Biochemist: The target is a PTS EIIB type-2 domain-containing protein, possibly just one domain of it: MKIMAVCGSGLGSSFMMEMNIKKVLKAMDMTADVEHADLGSVTPDVADVFVMAKDIAYSANLPPEKVIIINNIIDLKEVEQKIRDYFNK

The starting design is a 93-residue minibinder: MLEELRRLFRSRDYDAALRYLDDYLRNFDRYTRGFSPEEKEAHRGFLEILQILVRNGVIDVEILREYKEGYVEKFPAMREDFRQLIEDVRAAQ

Computed backbone of the complex, before any changes:
Amino acid sequence: MKIMAVCGSGLGSSFMMEMNIKKVLKAMDMTADVEHADLGSVTPDVADVFVMAKDIAYSANLPPEKVIIINNIIDLKEVEQKIRDYFNK
Amino acid sequence: MLEELRRLFRSRDYDAALRYLDDYLRNFDRYTRGFSPEEKEAHRGFLEILQILVRNGVIDVEILREYKEGYVEKFPAMREDFRQLIEDVRAAQ
């Protein structure tokens, strides 16, 4: 399984999101490949699930059923809950 | 260039630190004249992380250290300046 963190720009925010997703997956005892990509380079076929901030989801042109929207990328409780909810459906 | 930011953290003036960070990031090329594209990217990324942490009231020094080790350490010109900044951020907590 591949999870793609999609960032509008900036190495710093990309690093933070990828790190926080990895921390959450470890806490959930879940295995997945986590990568990051710029908004302009993503298509629906490059990953199974896309995680992104609310402000860029609007522009992503991705199937909504493959997208997890995070309001606050540093809130590990939110990140875990959103990932858990997505995969427990 | 990091000296003013360090002073603001030592004085715990976080509102001023946020204003300074905002100005720095909006005018990044002016503050980083002479940096290579790779140095600029590494430098900008650190300040973006710091800005996010301060805005949210969460000063996680370990993520700053991890970023420095991964992206900044390889550039000798920035290495010591960022080490000093991280220590000032840690001490302000």
């Amino acid at each position: 399984m591949k999870i793609m963190a999609v960032c509008g720009s900036g190495l710093g925010s990309s690093f933070m999101m990828e790190m926080n997703i990895k921390k959450v997956l470890k806490a959930m005892d879940m295995t997945a490949d986590v990568e990051h990509a710029d908004l302009g380079s993503v298509t629906p076929d490059v990953a199974d699930v896309f995680v992104m901030a609310k402000d860029i989801a609007y522009s992503a042109n991705l199937p909504p059923e493959k997208v997890i929207i995070i309001n606050n990328i540093i809130d590990l409780k939110e990140v875990e809950q959103k990932i858990r909810d997505y995969f427990n459906k | 260039m990091l000296e003013e930011l360090r002073r603001l953290f030592r004085s715990r003036d976080y509102d001023a630190a946020l204003r300074y960070l905002d100005d720095y990031l909006r005018n990044f090329d002016r503050y980083t004249r002479g940096f290579s594209p790779e140095e600029k990217e590494a430098h900008r990324g650190f300040l973006e992380i710091l800005q996010i942490l301060v805005r949210n009231g969460v000063i996680d020094v370990e993520i700053l250290r991890e970023y420095k080790e991964g992206y900044v350490e390889k550039f000798p010109a920035m290495r010591e300046d960022f080490r000093q900044l991280i220590e000032d951020v840690r001490a302000a907590q």

What does the site look like?

Structural biologist: It centres on a target helix bearing G12, S13, F15, M16 and M19, along with the charged E18, K22 and K23. Nearby are the S9–L11 loop, H36 on a strand and I74 on another loop. The binder's third helix lays E41, E48, I49, I52, L53 and N56 across this surface, while its V58 meets target I74 and its Y71 meets target F15. All structures and outcomes here come from a prediction model, and real binding may differ.

Biochemist: What does the mutation I49->V do?

Structural biologist: Predicted binding is essentially unchanged. The smaller valine still rests on target G12 and M16. A salt bridge appears between binder D60 and target K23, without a net benefit, so the starting design remains the parent sequence.

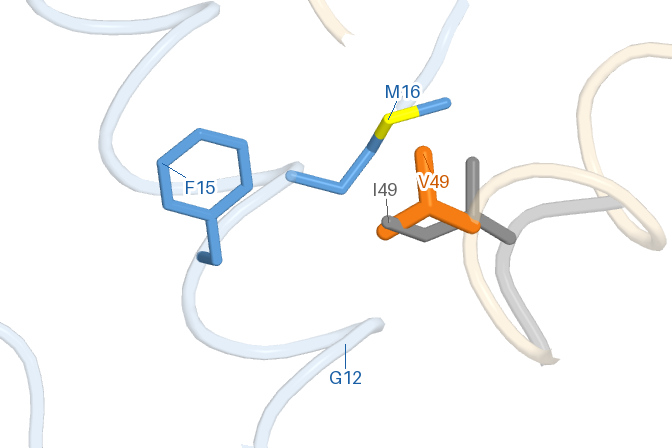
I49->V beside target G12, F15 and M16, with the old side chain gray, the new one orange and target residues blue. Here and below, any dashes link polar atoms that lie close in one sampled model; some don't hold up in repeat predictions, and the text doesn't count them.

Biochemist: And I49->T with V58->M and E66->D?

Structural biologist: The predicted effect is negative. The model cannot place this candidate reliably, so its contacts are unknown. Threonine may be too polar for the spot against target G12 and M16, but the three mutations can't be separated.

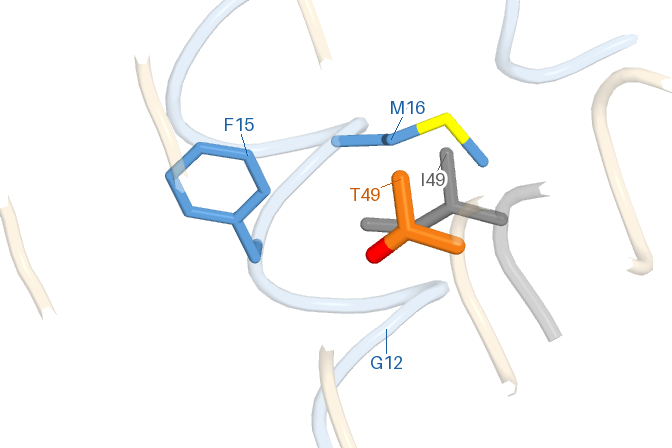
I49->T near target G12, F15 and M16.

Biochemist: What about L53->Y?

Structural biologist: It is predicted to bind better and becomes the parent sequence. Like leucine, tyrosine lies against target M16, and an aromatic face plausibly suits methionine's polarizable sulfur. Binder V58 leaves target I74, but binder I63 reaches target M19 and K23, and binder D60 pairs with that lysine.

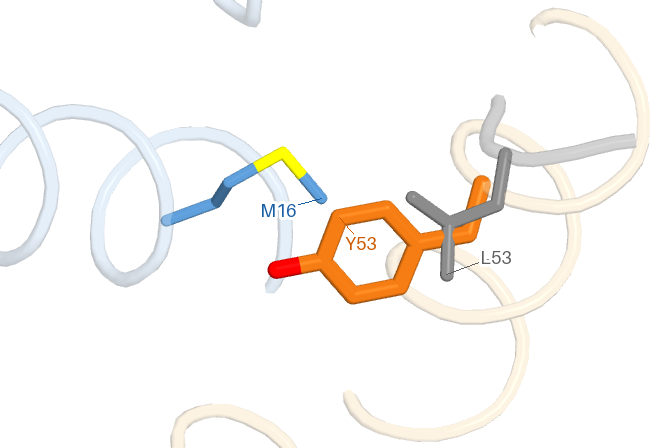
L53->Y against target M16.

Biochemist: How does Y67->W fare with G70->R and V89->I?

Structural biologist: The predicted effect is positive, and all three carry forward. Tryptophan offers a broader ring to the same target residues, L11 and F15. Where glycine had no lasting contact, R70 lies along target F15 and forms a salt bridge with target E18, despite the like-charged K22 nearby. Binder Y71 trades target L11 for H36. I89 stays off the interface, so I suspect the other two matter more.

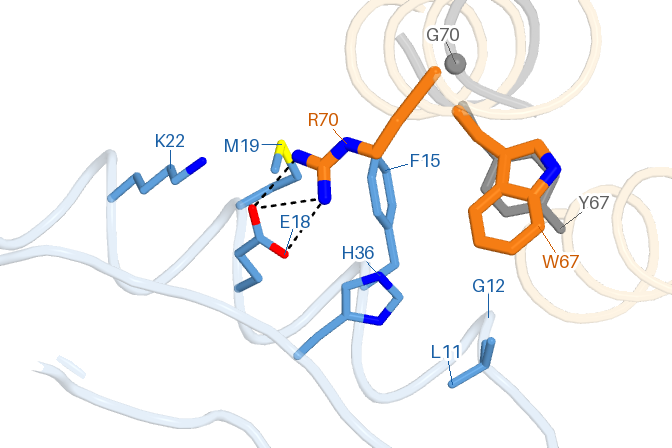
Y67->W and G70->R among target L11, F15, E18 and K22.

Biochemist: What happens with E48->Q?

Structural biologist: The predicted effect is neutral, and the parent sequence stays. Both side chains hydrogen-bond to the backbone of target G12, a bond that apparently needs no negative charge.

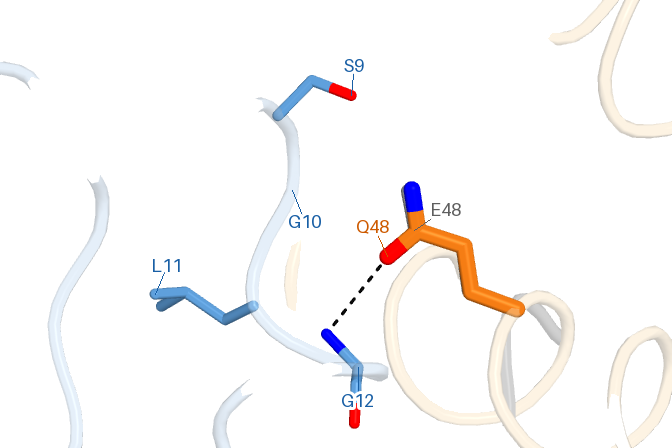
E48->Q beside target S9 through G12.

Biochemist: Take E41->L, N56->T and I63->N.

Structural biologist: That candidate is predicted to bind worse. L41 and T56 keep their predecessors' target partners, L11 and I74. N63 still touches target M19 but loses F15, which binder Y71 also leaves. A polar amide on this greasy patch is a plausible cause, though it isn't isolated.

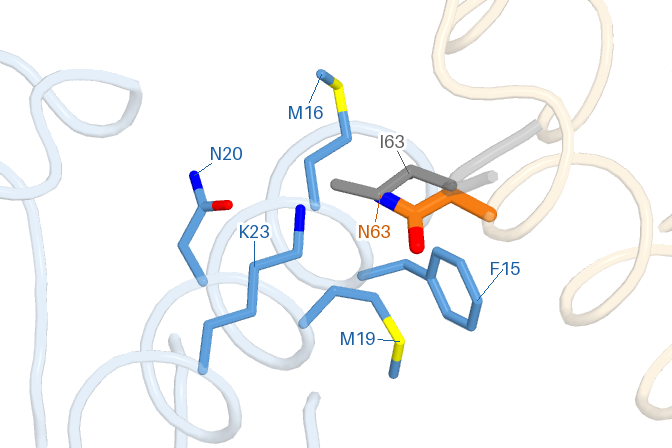
I63->N near target F15, M16 and M19.

Biochemist: And R70->L alone?

Structural biologist: Here the predicted effect is negative. Leucine keeps the contact with target F15 but cannot pair with E18. Binder W67 gains target G12, while binder Y71 loses F15. The salt bridge seems to be worth more than relieving any repulsion from target K22.

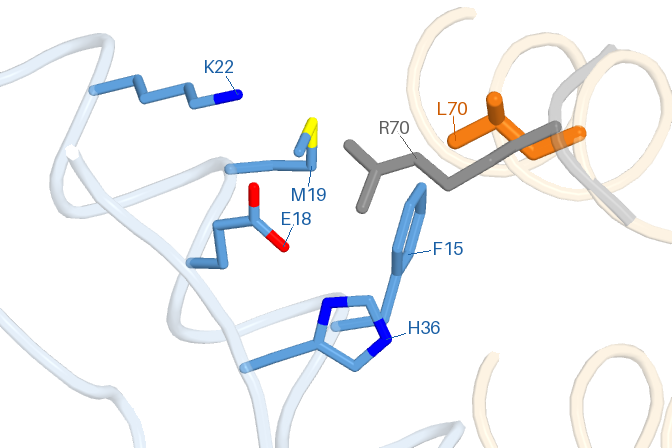
R70->L with target F15, E18 and K22.

Biochemist: What if E48->Q comes with L64->V and E66->A?

Structural biologist: Together they are predicted to bind better, giving a new parent sequence. Q48 retains the bond to target G12, and position 64 has no stable target contact either way. A66 keeps target F15 but gives up M19. Binder I63 adds target M16, while binder I49 loses F15. Removing an acid from a hydrophobic patch may help, but the contacts don't clearly explain the gain.

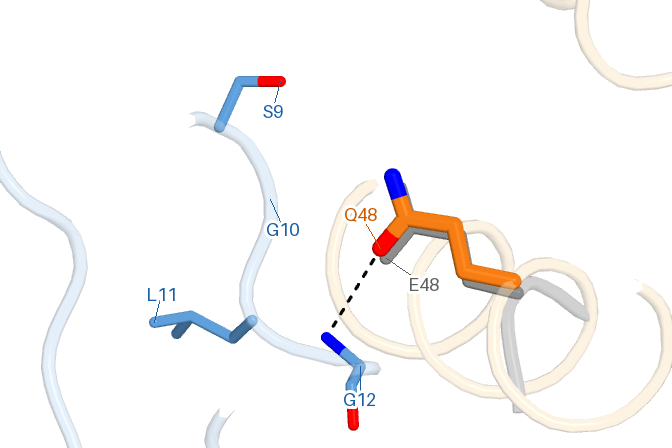
E48->Q next to target S9, G10, L11 and G12.

Biochemist: How about I52->M, Y53->W and A66->Y?

Structural biologist: The predicted effect is strongly negative, with no trustworthy arrangement of the complex. In the parent sequence, I52 and Y53 sit on target M16, and A66 on target F15. Longer or bulkier replacements might crowd those contacts, but that is a guess.

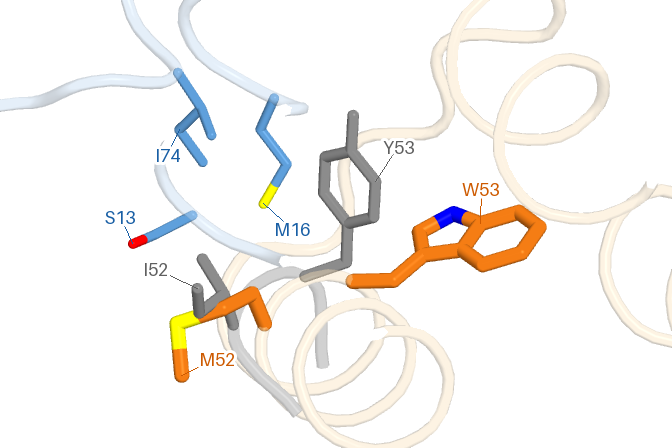
I52->M and Y53->W laid onto the earlier design's pose, near target S13, M16 and I74.

Biochemist: What do E41->K, Q48->R and R70->L give?

Structural biologist: A candidate predicted to bind worse. K41 makes fuller contact with target L11, but R48 loses the bond to target G12 and only grazes S13. L70 again forfeits the salt bridge with target E18. The lost polar links probably outweigh the added packing.

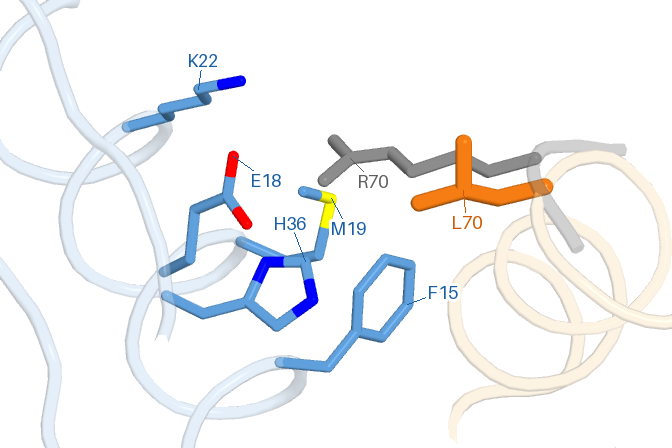
R70->L near target F15, E18 and K22.

Biochemist: And E41->F, I63->V and R70->L?

Structural biologist: Predicted binding is much worse. F41 settles on target L11, and V63 keeps all of isoleucine's partners. However, L70 has no link to target E18 and hardly reaches F15, and binder Q48 loses its bond to target G12. New contact between binder Y53 and target I74 doesn't appear to compensate.

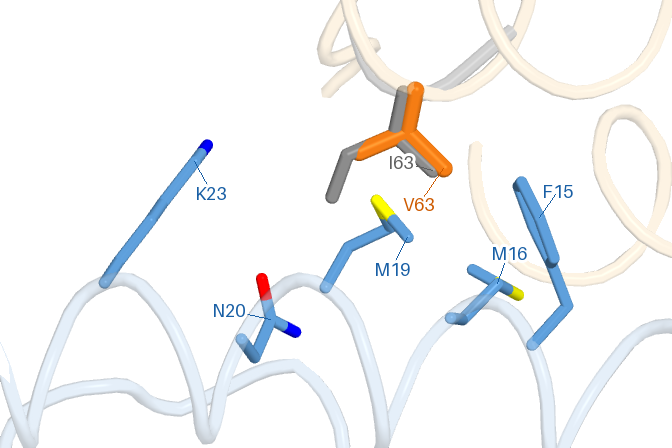
I63->V over target F15, M16 and M19.

Biochemist: What about Q48->F, A66->S and Y71->R?

Structural biologist: The predicted effect is large and negative. F48 touches target L11, but its ring cannot supply the hydrogen bond to G12. S66 stays on target F15. R71 gives up tyrosine's packing on target F15 and H36, and its hydrogen bond to H36. Either loss could be responsible.

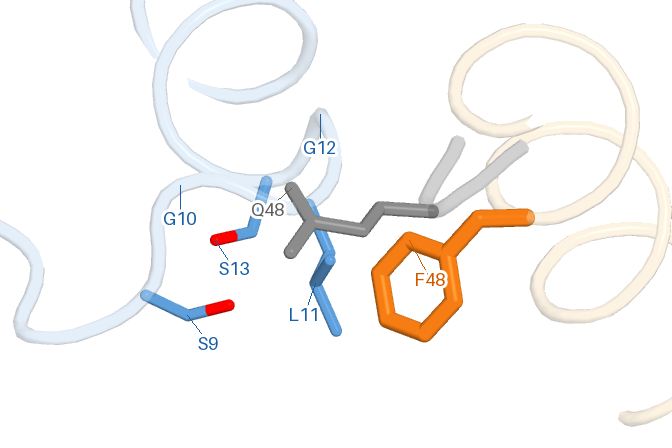
Q48->F beside target L11, G12 and S13.

Biochemist: Suppose D60->N comes with I63->K.

Structural biologist: That pair is predicted to bind far worse, and its position on the target is uncertain. Asparagine lacks the charge that paired with target K23, and lysine would bring a charge to target F15, M16 and M19. Both are reasonable suspects.

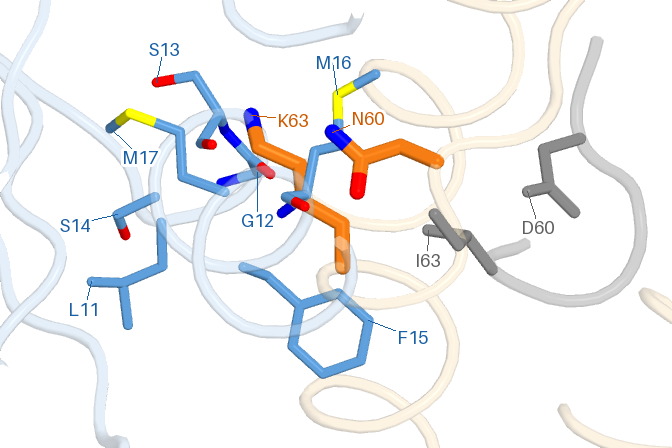
I63->K and D60->N laid onto the earlier design's pose, with target L11 through M17.

Biochemist: And I49->T, W67->Y and R70->M?

Structural biologist: This predicted effect is also strongly negative, with no dependable pose. Threonine adds polarity where isoleucine met target M16, tyrosine offers less ring to target L11 and F15, and methionine cannot form a salt bridge with target E18. Their shares are unknown.

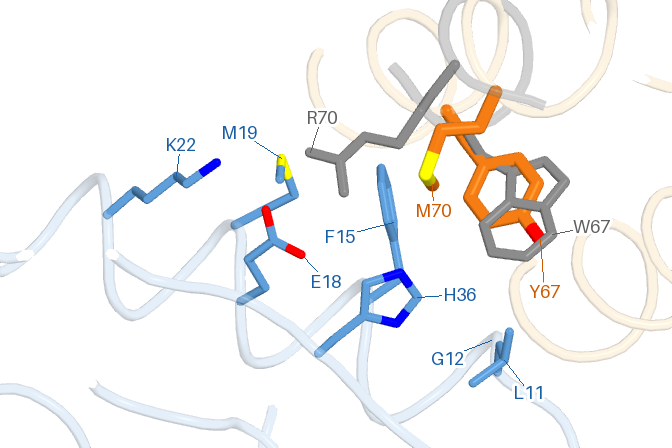
R70->M and W67->Y laid onto the earlier design's pose, near target L11, F15 and E18.

Biochemist: How do E41->I, N56->F and I63->H fare?

Structural biologist: Far worse in predicted binding, and the model settles on no convincing complex. Histidine may fit poorly on target F15, M16 and M19, or phenylalanine may crowd target I74, but no contacts confirm either idea.

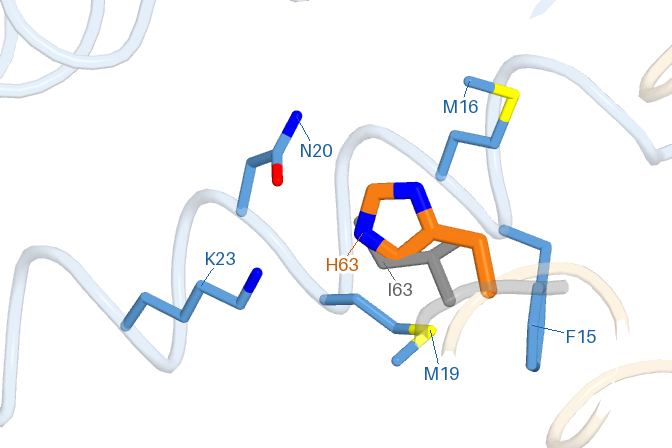
I63->H near target F15, M16 and M19.

Biochemist: What comes of E41->R with K68->R?

Structural biologist: The predicted effect is positive, so this becomes the parent sequence. Glutamate only brushed target L11, whereas R41 packs against it, presumably through its long aliphatic stem. Binder Q48 adds a hydrogen bond to the backbone of target S9 and contact with G10. Position 68 stays clear of the target, making R41 the likelier contributor.

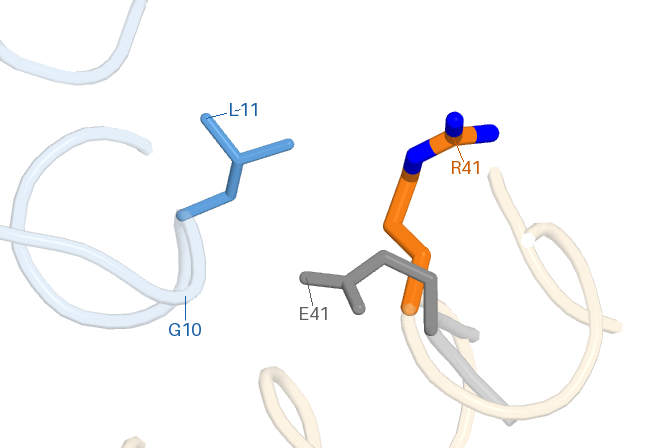
E41->R beside target G10 and L11.

Biochemist: And the small change G45->S?

Structural biologist: It is predicted to bind much worse. Glycine just skims target G10 and G12. Serine gains a hydrogen bond to the backbone of target L11, but binder Q48 loses its bonds to target S9 and G12 and its contact with G10. Even a small side chain seems to disturb the close fit against this loop.

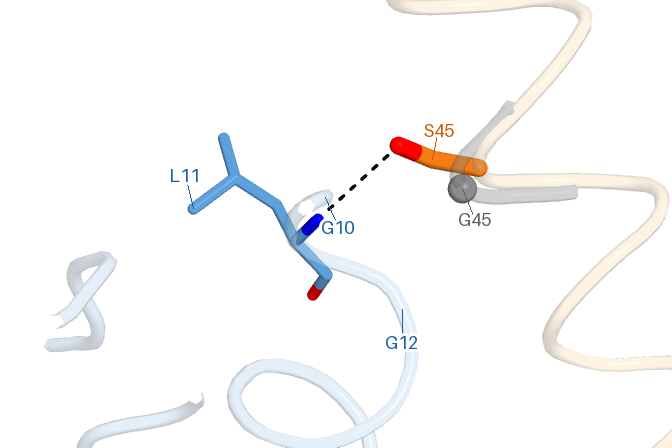
G45->S facing target G10, L11 and G12.

Biochemist: What about Q48->E with Y53->E?

Structural biologist: The predicted effect is negative. E48 keeps the bond to target G12 but loses S9 and G10, perhaps because it lacks glutamine's hydrogen-bond donor. E53 still touches target M16, with a charge in place of a ring. Swapping the residues at 48 was neutral in an earlier background, so I can't assign the cost to it.

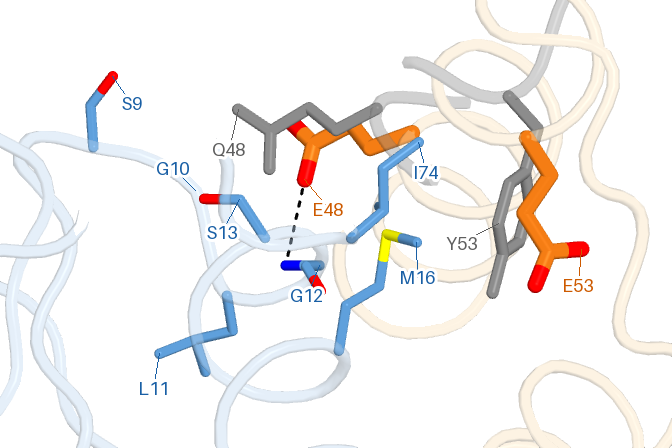
Q48->E and Y53->E with target S9, G10, G12 and M16.

Biochemist: And D60->E with I63->S?

Structural biologist: That candidate is predicted to bind far worse. E60 preserves the salt bridge with target K23, but S63 loses target M16 and scarcely reaches F15 and M19. Binder I49 and A66 pick up target F15 and M19 respectively, yet the missing hydrophobic bulk at 63 probably dominates.

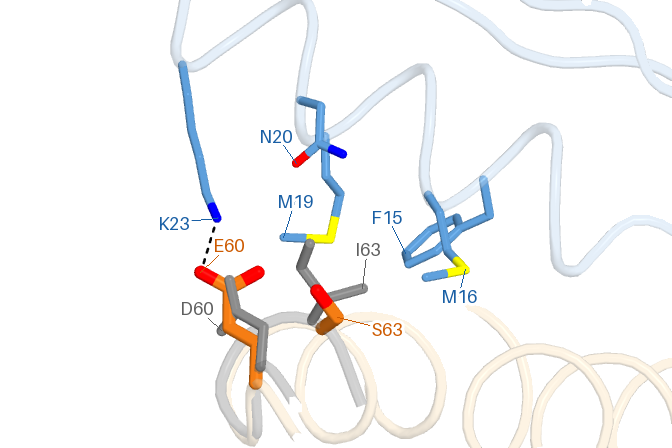
I63->S near target F15, M16 and M19.

Biochemist: Which design comes out best overall?

Structural biologist: The one carrying E41->R, E48->Q, L53->Y, L64->V, E66->A, Y67->W, K68->R, G70->R and V89->I. It is predicted to bind far better than the start, with a confidently modelled interface.

Its sequence is: MLEELRRLFRSRDYDAALRYLDDYLRNFDRYTRGFSPEEKRAHRGFLQILQIYVRNGVIDVEIVRAWRERYVEKFPAMREDFRQLIEDIRAAQ

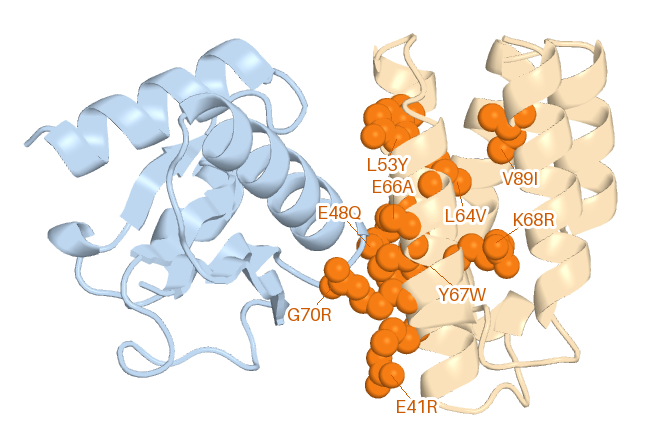
The final complex, with the target pale blue, the binder pale orange and side chains that differ from the start as orange spheres.

Biochemist: So what does this target want from a binder?

Structural biologist: The predictions favor hydrophobic and aromatic cover over target L11, F15, M16 and M19, supplied by binder I49, I52, Y53, I63, W67 and Y71. Valine is tolerated at 49. Around that core they favor polar anchors: R70 for target E18, an acid at 60 for target K23, Y71's hydrogen bond to target H36, and Q48 for the backbone of the target's S9–G12 stretch. Beside that stretch, R41 packs against target L11 and glycine at 45 leaves room.

The clearest things to avoid are serine at 45 and leucine in place of R70, each unfavorable on its own. The predictions also disfavor polar or charged residues at 63, threonine at 49, and arginine or phenylalanine at 48, although those appear only alongside other mutations.